# A two-helix minibinder against Mycena carbonic anhydrase

## The starting interface

The starting design is a 64-residue minibinder that lays its first helix along a carbonic anhydrase from Mycena, with its second helix reaching the target at one end. Every structure and outcome here comes from computational prediction, and no binding has been measured.

Target: MSTETHPNAKDLLPLNEKWAEIVKSEDPTFFERLAAEKQRPKVLWIGCSDSRVPETTICNCNLGDIFTHRNIANMVSRTQDCGLAVIQYAVDSLLVEDIVVVGHTKCGGVEAAWLASREPTIPTATPLQRWLVPLIDLSKQLGLDRLPLEDKEKALRILTEENARRQVYHIYNLPTVQDAWNRGQKVFLHAWVFQMETGTLVDVSGPFPIEK

Starting binder: MRQAYEFLLNFFRPEIDAYQKIVELFEEAGDEKNAEEQRRKREEVKEKRRTVEEEYRRFLREEQ

Modelled complex:
Amino acid sequence: MSTETHPNAKDLLPLNEKWAEIVKSEDPTFFERLAAEKQRPKVLWIGCSDSRVPETTICNCNLGDIFTHRNIANMVSRTQDCGLAVIQYAVDSLLVEDIVVVGHTKCGGVEAAWLASREPTIPTATPLQRWLVPLIDLSKQLGLDRLPLEDKEKALRILTEENARRQVYHIYNLPTVQDAWNRGQKVFLHAWVFQMETGTLVDVSGPFPIEK
Amino acid sequence: MRQAYEFLLNFFRPEIDAYQKIVELFEEAGDEKNAEEQRRKREEVKEKRRTVEEEYRRFLREEQ
Repeated sequence: MSTETHPNAKDLLPLNEKWAEIVKSEDPTFFERLAAEKQRPKVLWIGCSDSRVPETTICNCNLGDIFTHRNIANMVSRTQDCGLAVIQYAVDSLLVEDIVVVGHTKCGGVEAAWLASREPTIPTATPLQRWLVPLIDLSKQLGLDRLPLEDKEKALRILTEENARRQVYHIYNLPTVQDAWNRGQKVFLHAWVFQMETGTLVDVSGPFPIEK
Repeated sequence: MRQAYEFLLNFFRPEIDAYQKIVELFEEAGDEKNAEEQRRKREEVKEKRRTVEEEYRRFLREEQ
């Protein structure tokens, strides 16, 4: 696929204007209604920044359906407020019913972390390197760094899935989620993987708690 | 507390399965040292799960 066909910034404003005109032609009051009421999504999506995995597009959803956080390798830091504030707002203010952590195949962050885990020392010189440390550590914990190179694709798939599950575990441990459950609020946690090769989401863990 | 116990019990099962898959990859590679190491980790997770099961059973009895 050639990058010469990808829009740059100067292309996006006219594309947006044309899109808005189409929406209004089909539903003249749509944007007035959208602005007049507060958002009420039922789902918080925690996904990767990868340009190929935009939640609304791949789920065939509408404006307002999904509350979203995206970062490198769909991770939740227990000590950084960017993701934590999103989760707190989703649970406490928006009353989302589901939090989904969505990994994906062909993830550059997962590959970088696996390759780094095979080196004698963990690199920490750059923000990206420091961000990846927990994922590098996970690869080492699982022994994936010691698998033969010919098992690379299997190692990356395992790391992709276990990373998403580990982030669900981090979310489970947050006071925001624990407090919500203690007051009887129903919040379900999921780990999914988007399969780049087929365009499909698979459920690799959850929902938690189990629906009855 | 009930939801927290249910989370942990269901969370450990896929982790045990992941370690089992990794053990099999090392066995196929003929790397018994690393296979044994991952078997040990798998058993540690199984023990954590069993401990949570015991705590949950006690919790349920005490609620009655």

Residues numbered up to 64 belong to the binder, and all higher numbers to the target. Early in helix 1, Phe7 lies in a largely aromatic patch formed by the target's Val168, Tyr169, Tyr172, Trp181, Leu189 and Phe208. Midway along, the helix crosses Arg165 and Glu162. Farther on, Ile22, Leu25 and Phe26 cover a leucine-rich stretch from Leu142 to Leu147, while Asn34 and Glu37 of helix 2 engage Arg146.

Each step applies mutations to the incumbent, the best design so far, and is judged against it.

## The Arg146 loop and the aromatic patch

Step 1 introduces F26H and E37G, which together are predicted to diminish binding. Phe26 rests against the target's Gly143, Arg146 and Leu147. Histidine stays against the latter two and hydrogen bonds to the Gly143 backbone, but glycine gives up the salt bridge from Glu37 to Arg146. The new bond may not repay the lost charge pairing and the more polar ring.

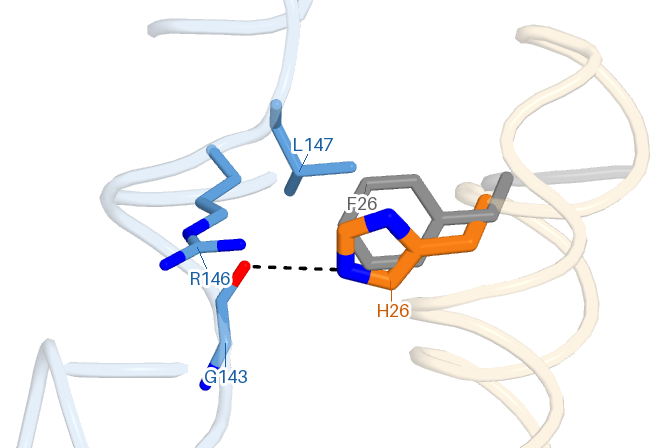
F26H beside Gly143, Arg146 and Leu147, with the old side chain gray, the new one orange and target residues blue. Each close-up shows one of several predicted models, with close polar atoms joined by dashes; a bond that most other predictions lack is treated as absent in the text.

With L25Q and F26E, step 2 gives a much poorer predicted binder. Leu25 normally lies against the target's Leu147 and Lys154, next to Phe26. The variant cannot be placed reliably, so its contacts are unknown. Polar replacements plausibly leave Leu147 without nonpolar cover, even though a glutamate might seem to suit nearby Arg146.

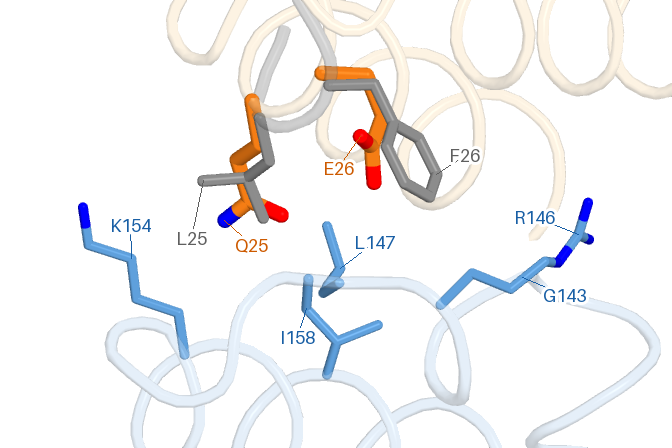
F26E and L25Q laid onto the earlier design's pose, near Gly143, Arg146, Leu147 and Lys154.

Step 3 tries E6D and F11M, and predicted binding is about unchanged. Glu6 only grazes the target's Pro209, and the shorter aspartate finds no lasting partner. Met11 keeps the phenylalanine's contact with Arg165 while trading Tyr169 for Ser205, suggesting that a flexible nonpolar chain can stand in for this ring. The starting design remains the incumbent.

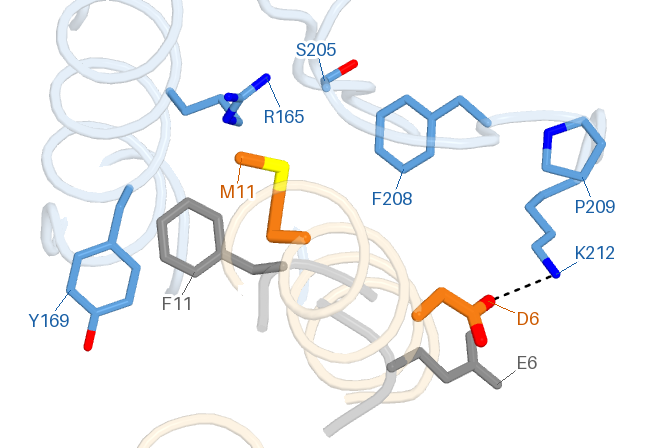
F11M and E6D with the target's Arg165, Tyr169, Ser205 and Pro209.

L8Y and F26Q, in step 4, are expected to hurt badly. Leu8 leans on the target's Tyr172 and Phe26 on the Arg146 loop, but no dependable pose emerges for their replacements. Tyrosine may crowd the first site, or glutamine may cover the second poorly.

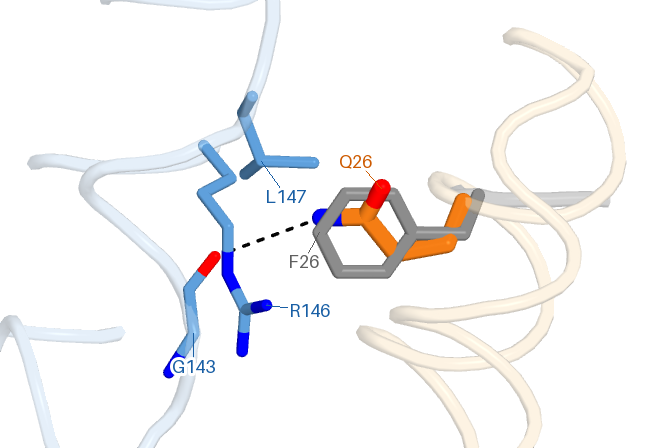
F26Q next to the target's Gly143, Arg146 and Leu147.

Step 5 pairs E6D with F7M and leaves the modelled interface about as good as before. Asp6 still brushes the target's Pro209. Met7 retains Tyr172, Trp181, Leu189 and Phe208, losing Val168 and Tyr169 but reaching Phe188. Meanwhile the binder's Phe11 picks up Val168, and the Ala4 backbone hydrogen bonds to Tyr172. These adjustments may offset the missing ring, but the mutations are not kept.

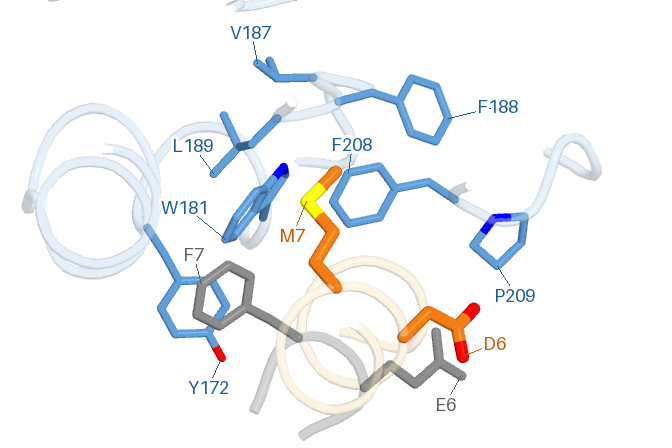
F7M and E6D among the target's Tyr172, Trp181, Phe188, Leu189, Phe208 and Pro209.

In step 6, F7L and I22W make the modelled interface deteriorate sharply. Phe7 occupies the aromatic patch, and Ile22 fits among the target's Leu142, Leu144 and Ile158. The variant's placement is uncertain. Tryptophan could be too large for the isoleucine's niche, or leucine could fill the patch less well than phenylalanine or methionine.

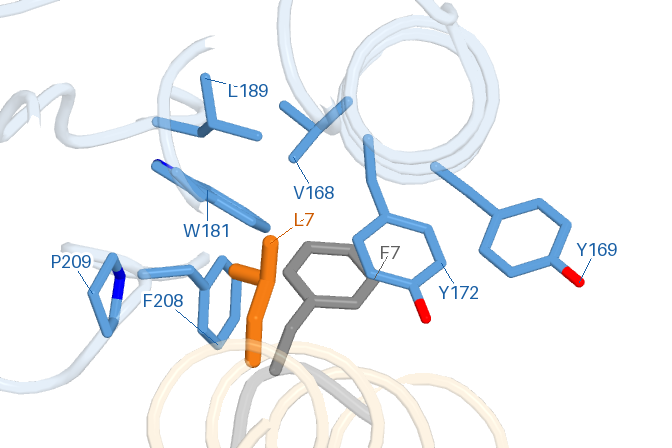
F7L laid onto the earlier design's pose, amid Val168, Tyr169, Tyr172, Trp181, Leu189 and Phe208.

Step 7 combines F11I with N34Y and is predicted to diminish binding greatly. It removes both the ring lying on the target's Arg165 and Tyr169 and the asparagine that hydrogen bonds to Arg146. No trustworthy pose shows what replaces them. Isoleucine branches close to the backbone and may lack methionine's reach, while tyrosine may be too bulky at position 34.

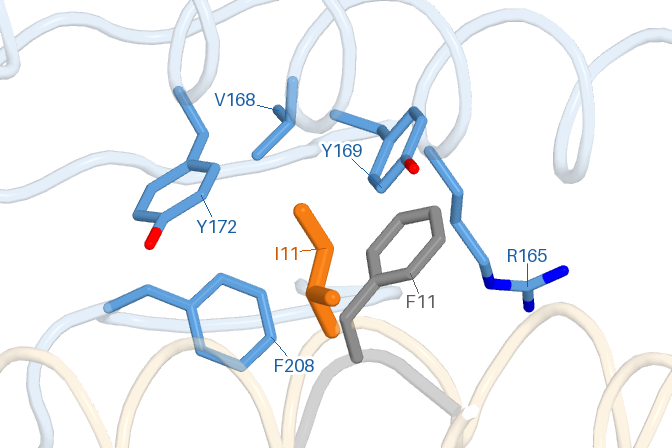
F11I near the target's Arg165, Val168, Tyr169 and Phe208.

F7M returns with L25V in step 8, yielding a far poorer predicted binder. Here too the model cannot settle on a pose. Since Met7 is tolerated in step 5, suspicion falls on Val25, which is shorter than leucine, less favorable in a helix and perhaps unable to reach the target's Leu147 and Lys154.

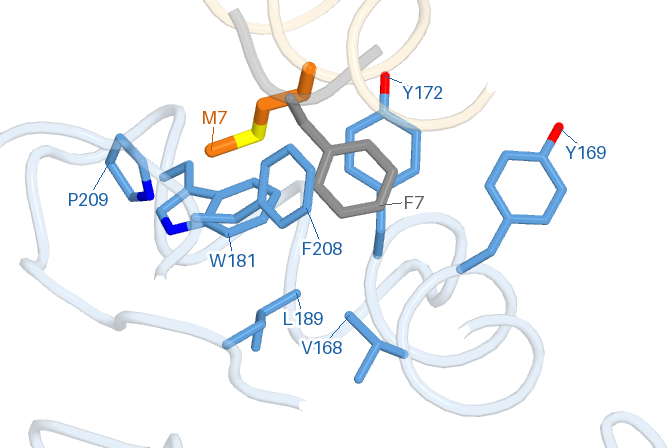
F7M with the target's Val168, Tyr169, Tyr172, Trp181, Leu189 and Phe208.

Step 9 makes F11D and K41Y, a pair expected to hurt severely. Asp11 hardly reaches the target's Arg165 and loses Tyr169. Tyr41 only skims Gln141, whose backbone accepts a hydrogen bond from the original lysine. The binder's Asn10 gains contact with Gly206, apparently little compensation. An acid near an arginine seems no substitute for a well-packed side chain, although the change at position 41 may share the blame.

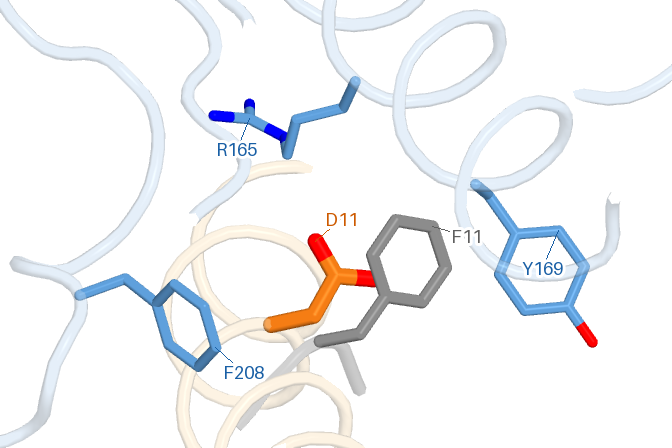
F11D beside the target's Arg165, Tyr169 and Phe208.

## Helix 1 along Arg165 and its flanks

Q3L and P14L, in step 10, are predicted to boost binding. Position 3 shifts from the target's Trp181 to Phe188 and Phe208, rings that suit a leucine. Leu14 keeps the proline's contact with Arg165 and adds Ser205. Elsewhere, Leu8 meets Tyr169, Asn10 hydrogen bonds to the Ser205 backbone, and Glu15 forms a salt bridge with Arg166. Removing a mid-helix proline may help the helix seat itself, though neither mutation is tested alone. This variant becomes the incumbent.

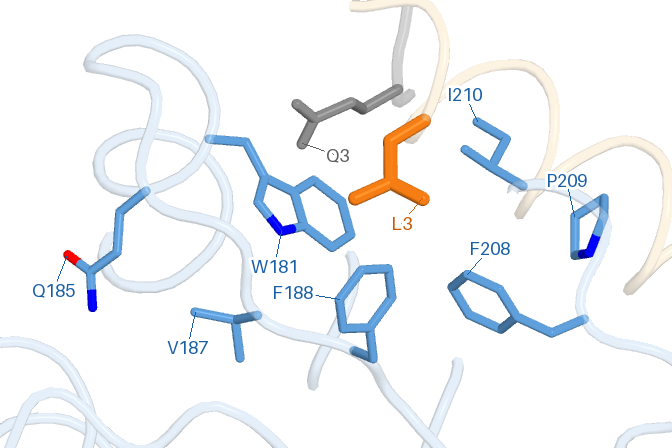
Q3L near the target's Trp181, Phe188 and Phe208.

Step 11 applies L14G and A18S, with no real change in predicted binding. Gly14 gives up the leucine's packing and just brushes the target's Glu162 and Arg165. Ser18 stays against Glu162, as alanine does, and adds hydrogen bonds to it and to Arg165, while Lys21 forms a salt bridge with Glu161. Polar gains may balance the lost packing, and the incumbent stands.

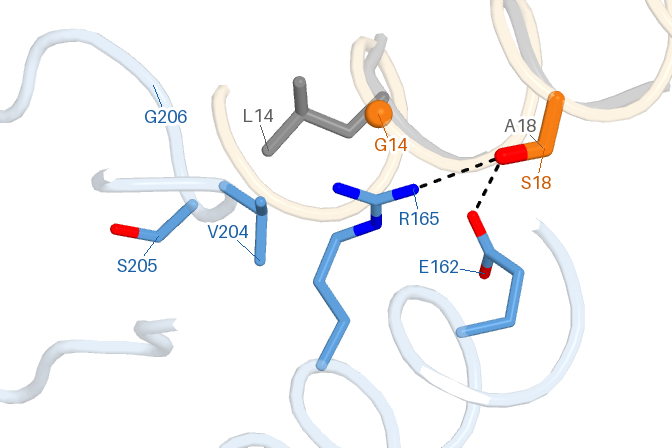
L14G and A18S facing the target's Glu162, Arg165 and Ser205.

The modelled interface deteriorates heavily in step 12, with L3I and Q38Y. Leu3 sits against the target's Phe188 and Phe208, whereas Gln38 of helix 2 lightly touches Gln141, Leu142, Gly143 and Arg146. The variant has no reliable pose to explain the loss. A rigid ring may not fit at position 38, or isoleucine's branching may suit position 3 poorly.

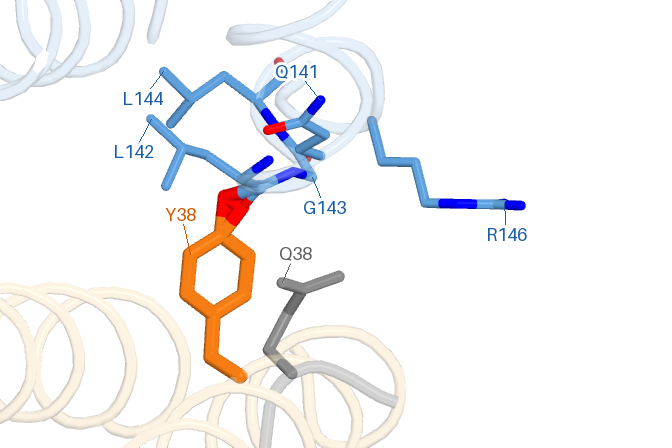
Q38Y beside the target's Gln141, Leu142, Gly143 and Arg146.

Step 13 joins R13S to L14G and produces a better predicted binder. Arg13 only skirts the target's Gly206 and Pro207, whereas serine rests on Pro207. Gly14 lies lightly against Glu162, Arg165, Gly206 and Pro207, and the salt bridge from Lys21 to Glu161 appears again. Small neighboring residues may let the helix approach this loop more closely. Because Gly14 brings no net gain alongside Ser18, the benefit may come from Ser13 or from the combination. Both mutations pass into the new incumbent.

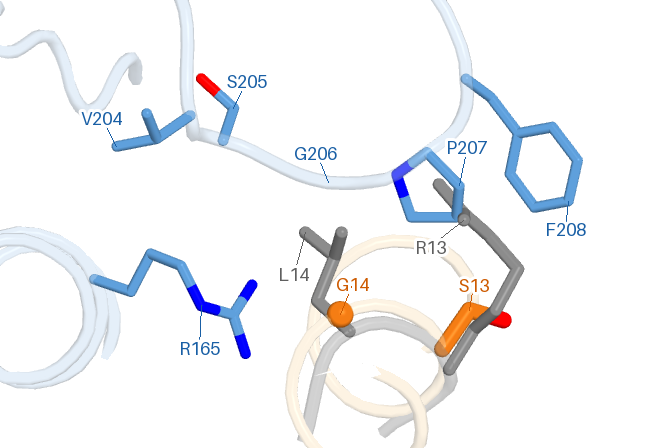
L14G and R13S with the target's Arg165, Ser205, Gly206 and Pro207.

## Both helices against the Leu142 to Lys154 stretch

I22S and Q38M are expected to hurt in step 14. Ser22 hydrogen bonds to the backbone of the target's Leu142 but surrenders the isoleucine's packing with Leu142, Leu144 and Ile158. Met38 settles against Leu142 and Gly143 more firmly than glutamine does. Tyr19 gains a hydrogen bond to Gln141 and Lys21 reaches Ile158, while Phe11 loses its packing on Arg165. The likeliest cost is an underfilled hydrophobic niche.

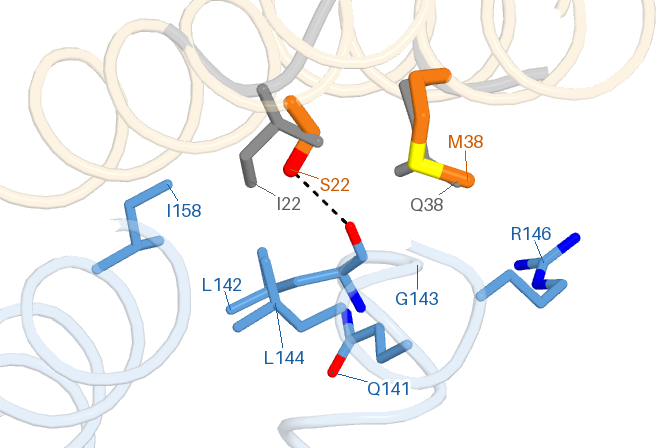
Q38M and I22S near the target's Leu142, Gly143, Leu144 and Ile158.

Step 15, with N34Q and E37W, gives a poorer predicted binder. Gln34 preserves the asparagine's hydrogen bond and packing with the target's Arg146, but Trp37 replaces a salt bridge with a glancing contact. New interactions include a salt bridge from Glu28 to Lys154, while Ala4, Phe7 and Leu8 lose contact with Trp181, Leu189 and Tyr169, respectively. As in step 1, the result is consistent with Arg146 favoring an acidic partner.

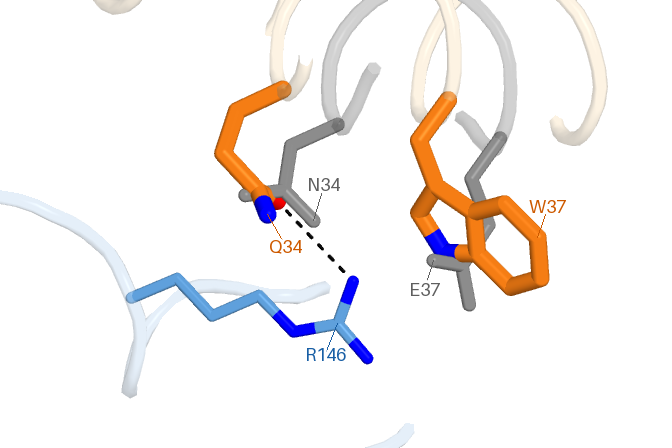
N34Q and E37W beside the target's Arg146.

In step 16, F26W and E28R are predicted to diminish binding substantially. Trp26 keeps the target's Arg146 and Leu147 but exchanges Gly143 for Pro148. Asn34 loses its hold on Arg146, and Leu8 leaves Tyr169. Arg28 also puts a positive charge near Lys154, which the glutamate only grazes. Both displacement by the larger ring and charge repulsion could contribute.

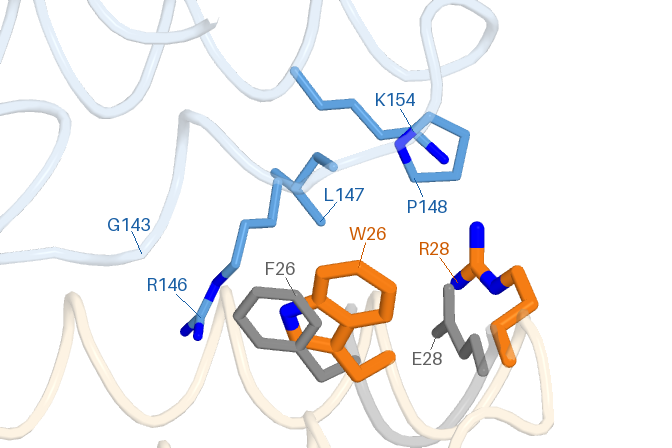
F26W and E28R with the target's Gly143, Arg146, Leu147, Pro148 and Lys154.

## The rims of the aromatic patch

Step 17 introduces L3Y and F11Y, and the modelled interface improves. In the incumbent, Leu3 touches the target's Trp181, Lys186 and Phe188. Tyr3 keeps both aromatic neighbors and hydrogen bonds to the Leu189 backbone. Tyr11 retains the phenylalanine's packing with Arg165 and Tyr169 and its backbone hydrogen bond to Arg165, and adds a hydrogen bond to Arg166. Met1 reaches Trp181, although Lys21 loses its salt bridge to Glu161. Each tyrosine appears to add a polar anchor while preserving packing, and both are kept.

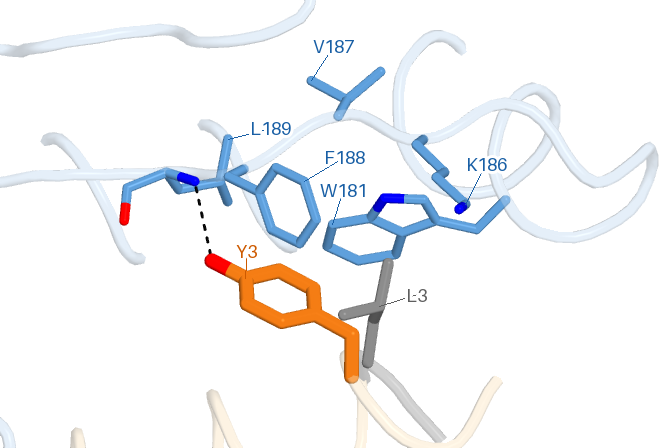
L3Y among the target's Trp181, Lys186, Phe188 and Leu189.

## The interface as a whole

The best design overall comes from step 17. It carries Q3Y, F11Y, R13S and P14G relative to the start and is a much better predicted binder, with a confidently modelled interface.

Final binder: MRYAYEFLLNYFSGEIDAYQKIVELFEEAGDEKNAEEQRRKREEVKEKRRTVEEEYRRFLREEQ

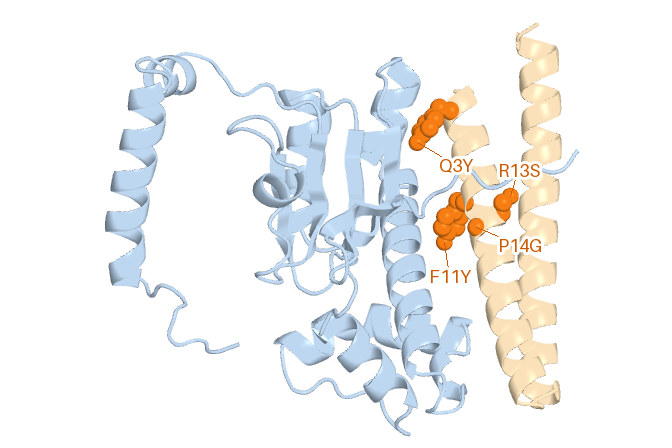
The whole final complex, with the target pale blue, the binder pale orange and side chains that differ from the start as orange spheres.

The predictions favor a helix anchored in two hydrophobic regions, though paired mutations make each positional preference an inference. Around the target's Tyr169, Tyr172 and Trp181, they favor phenylalanine at binder position 7, with methionine tolerated, and leucine at 8. Tyrosines at 3 and 11 supply both packing and hydrogen bonds. Between the two regions, small residues at 13 and 14 suit the Pro207 loop, and Glu15 pairs with Arg166.

At the leucine-rich stretch, the predictions favor closely fitting nonpolar side chains: Ile22, Leu25 and Phe26. Helix 2 supports them with Asn34 and an acidic residue at 37 facing Arg146, and with Lys41 bonded to the Gln141 backbone. The changes to avoid, as modelled, are polar, smaller or bulkier replacements at 22, 25 and 26, aspartate or isoleucine at 11, large rings on the contact face of helix 2, and positive charge beside the target's Lys154.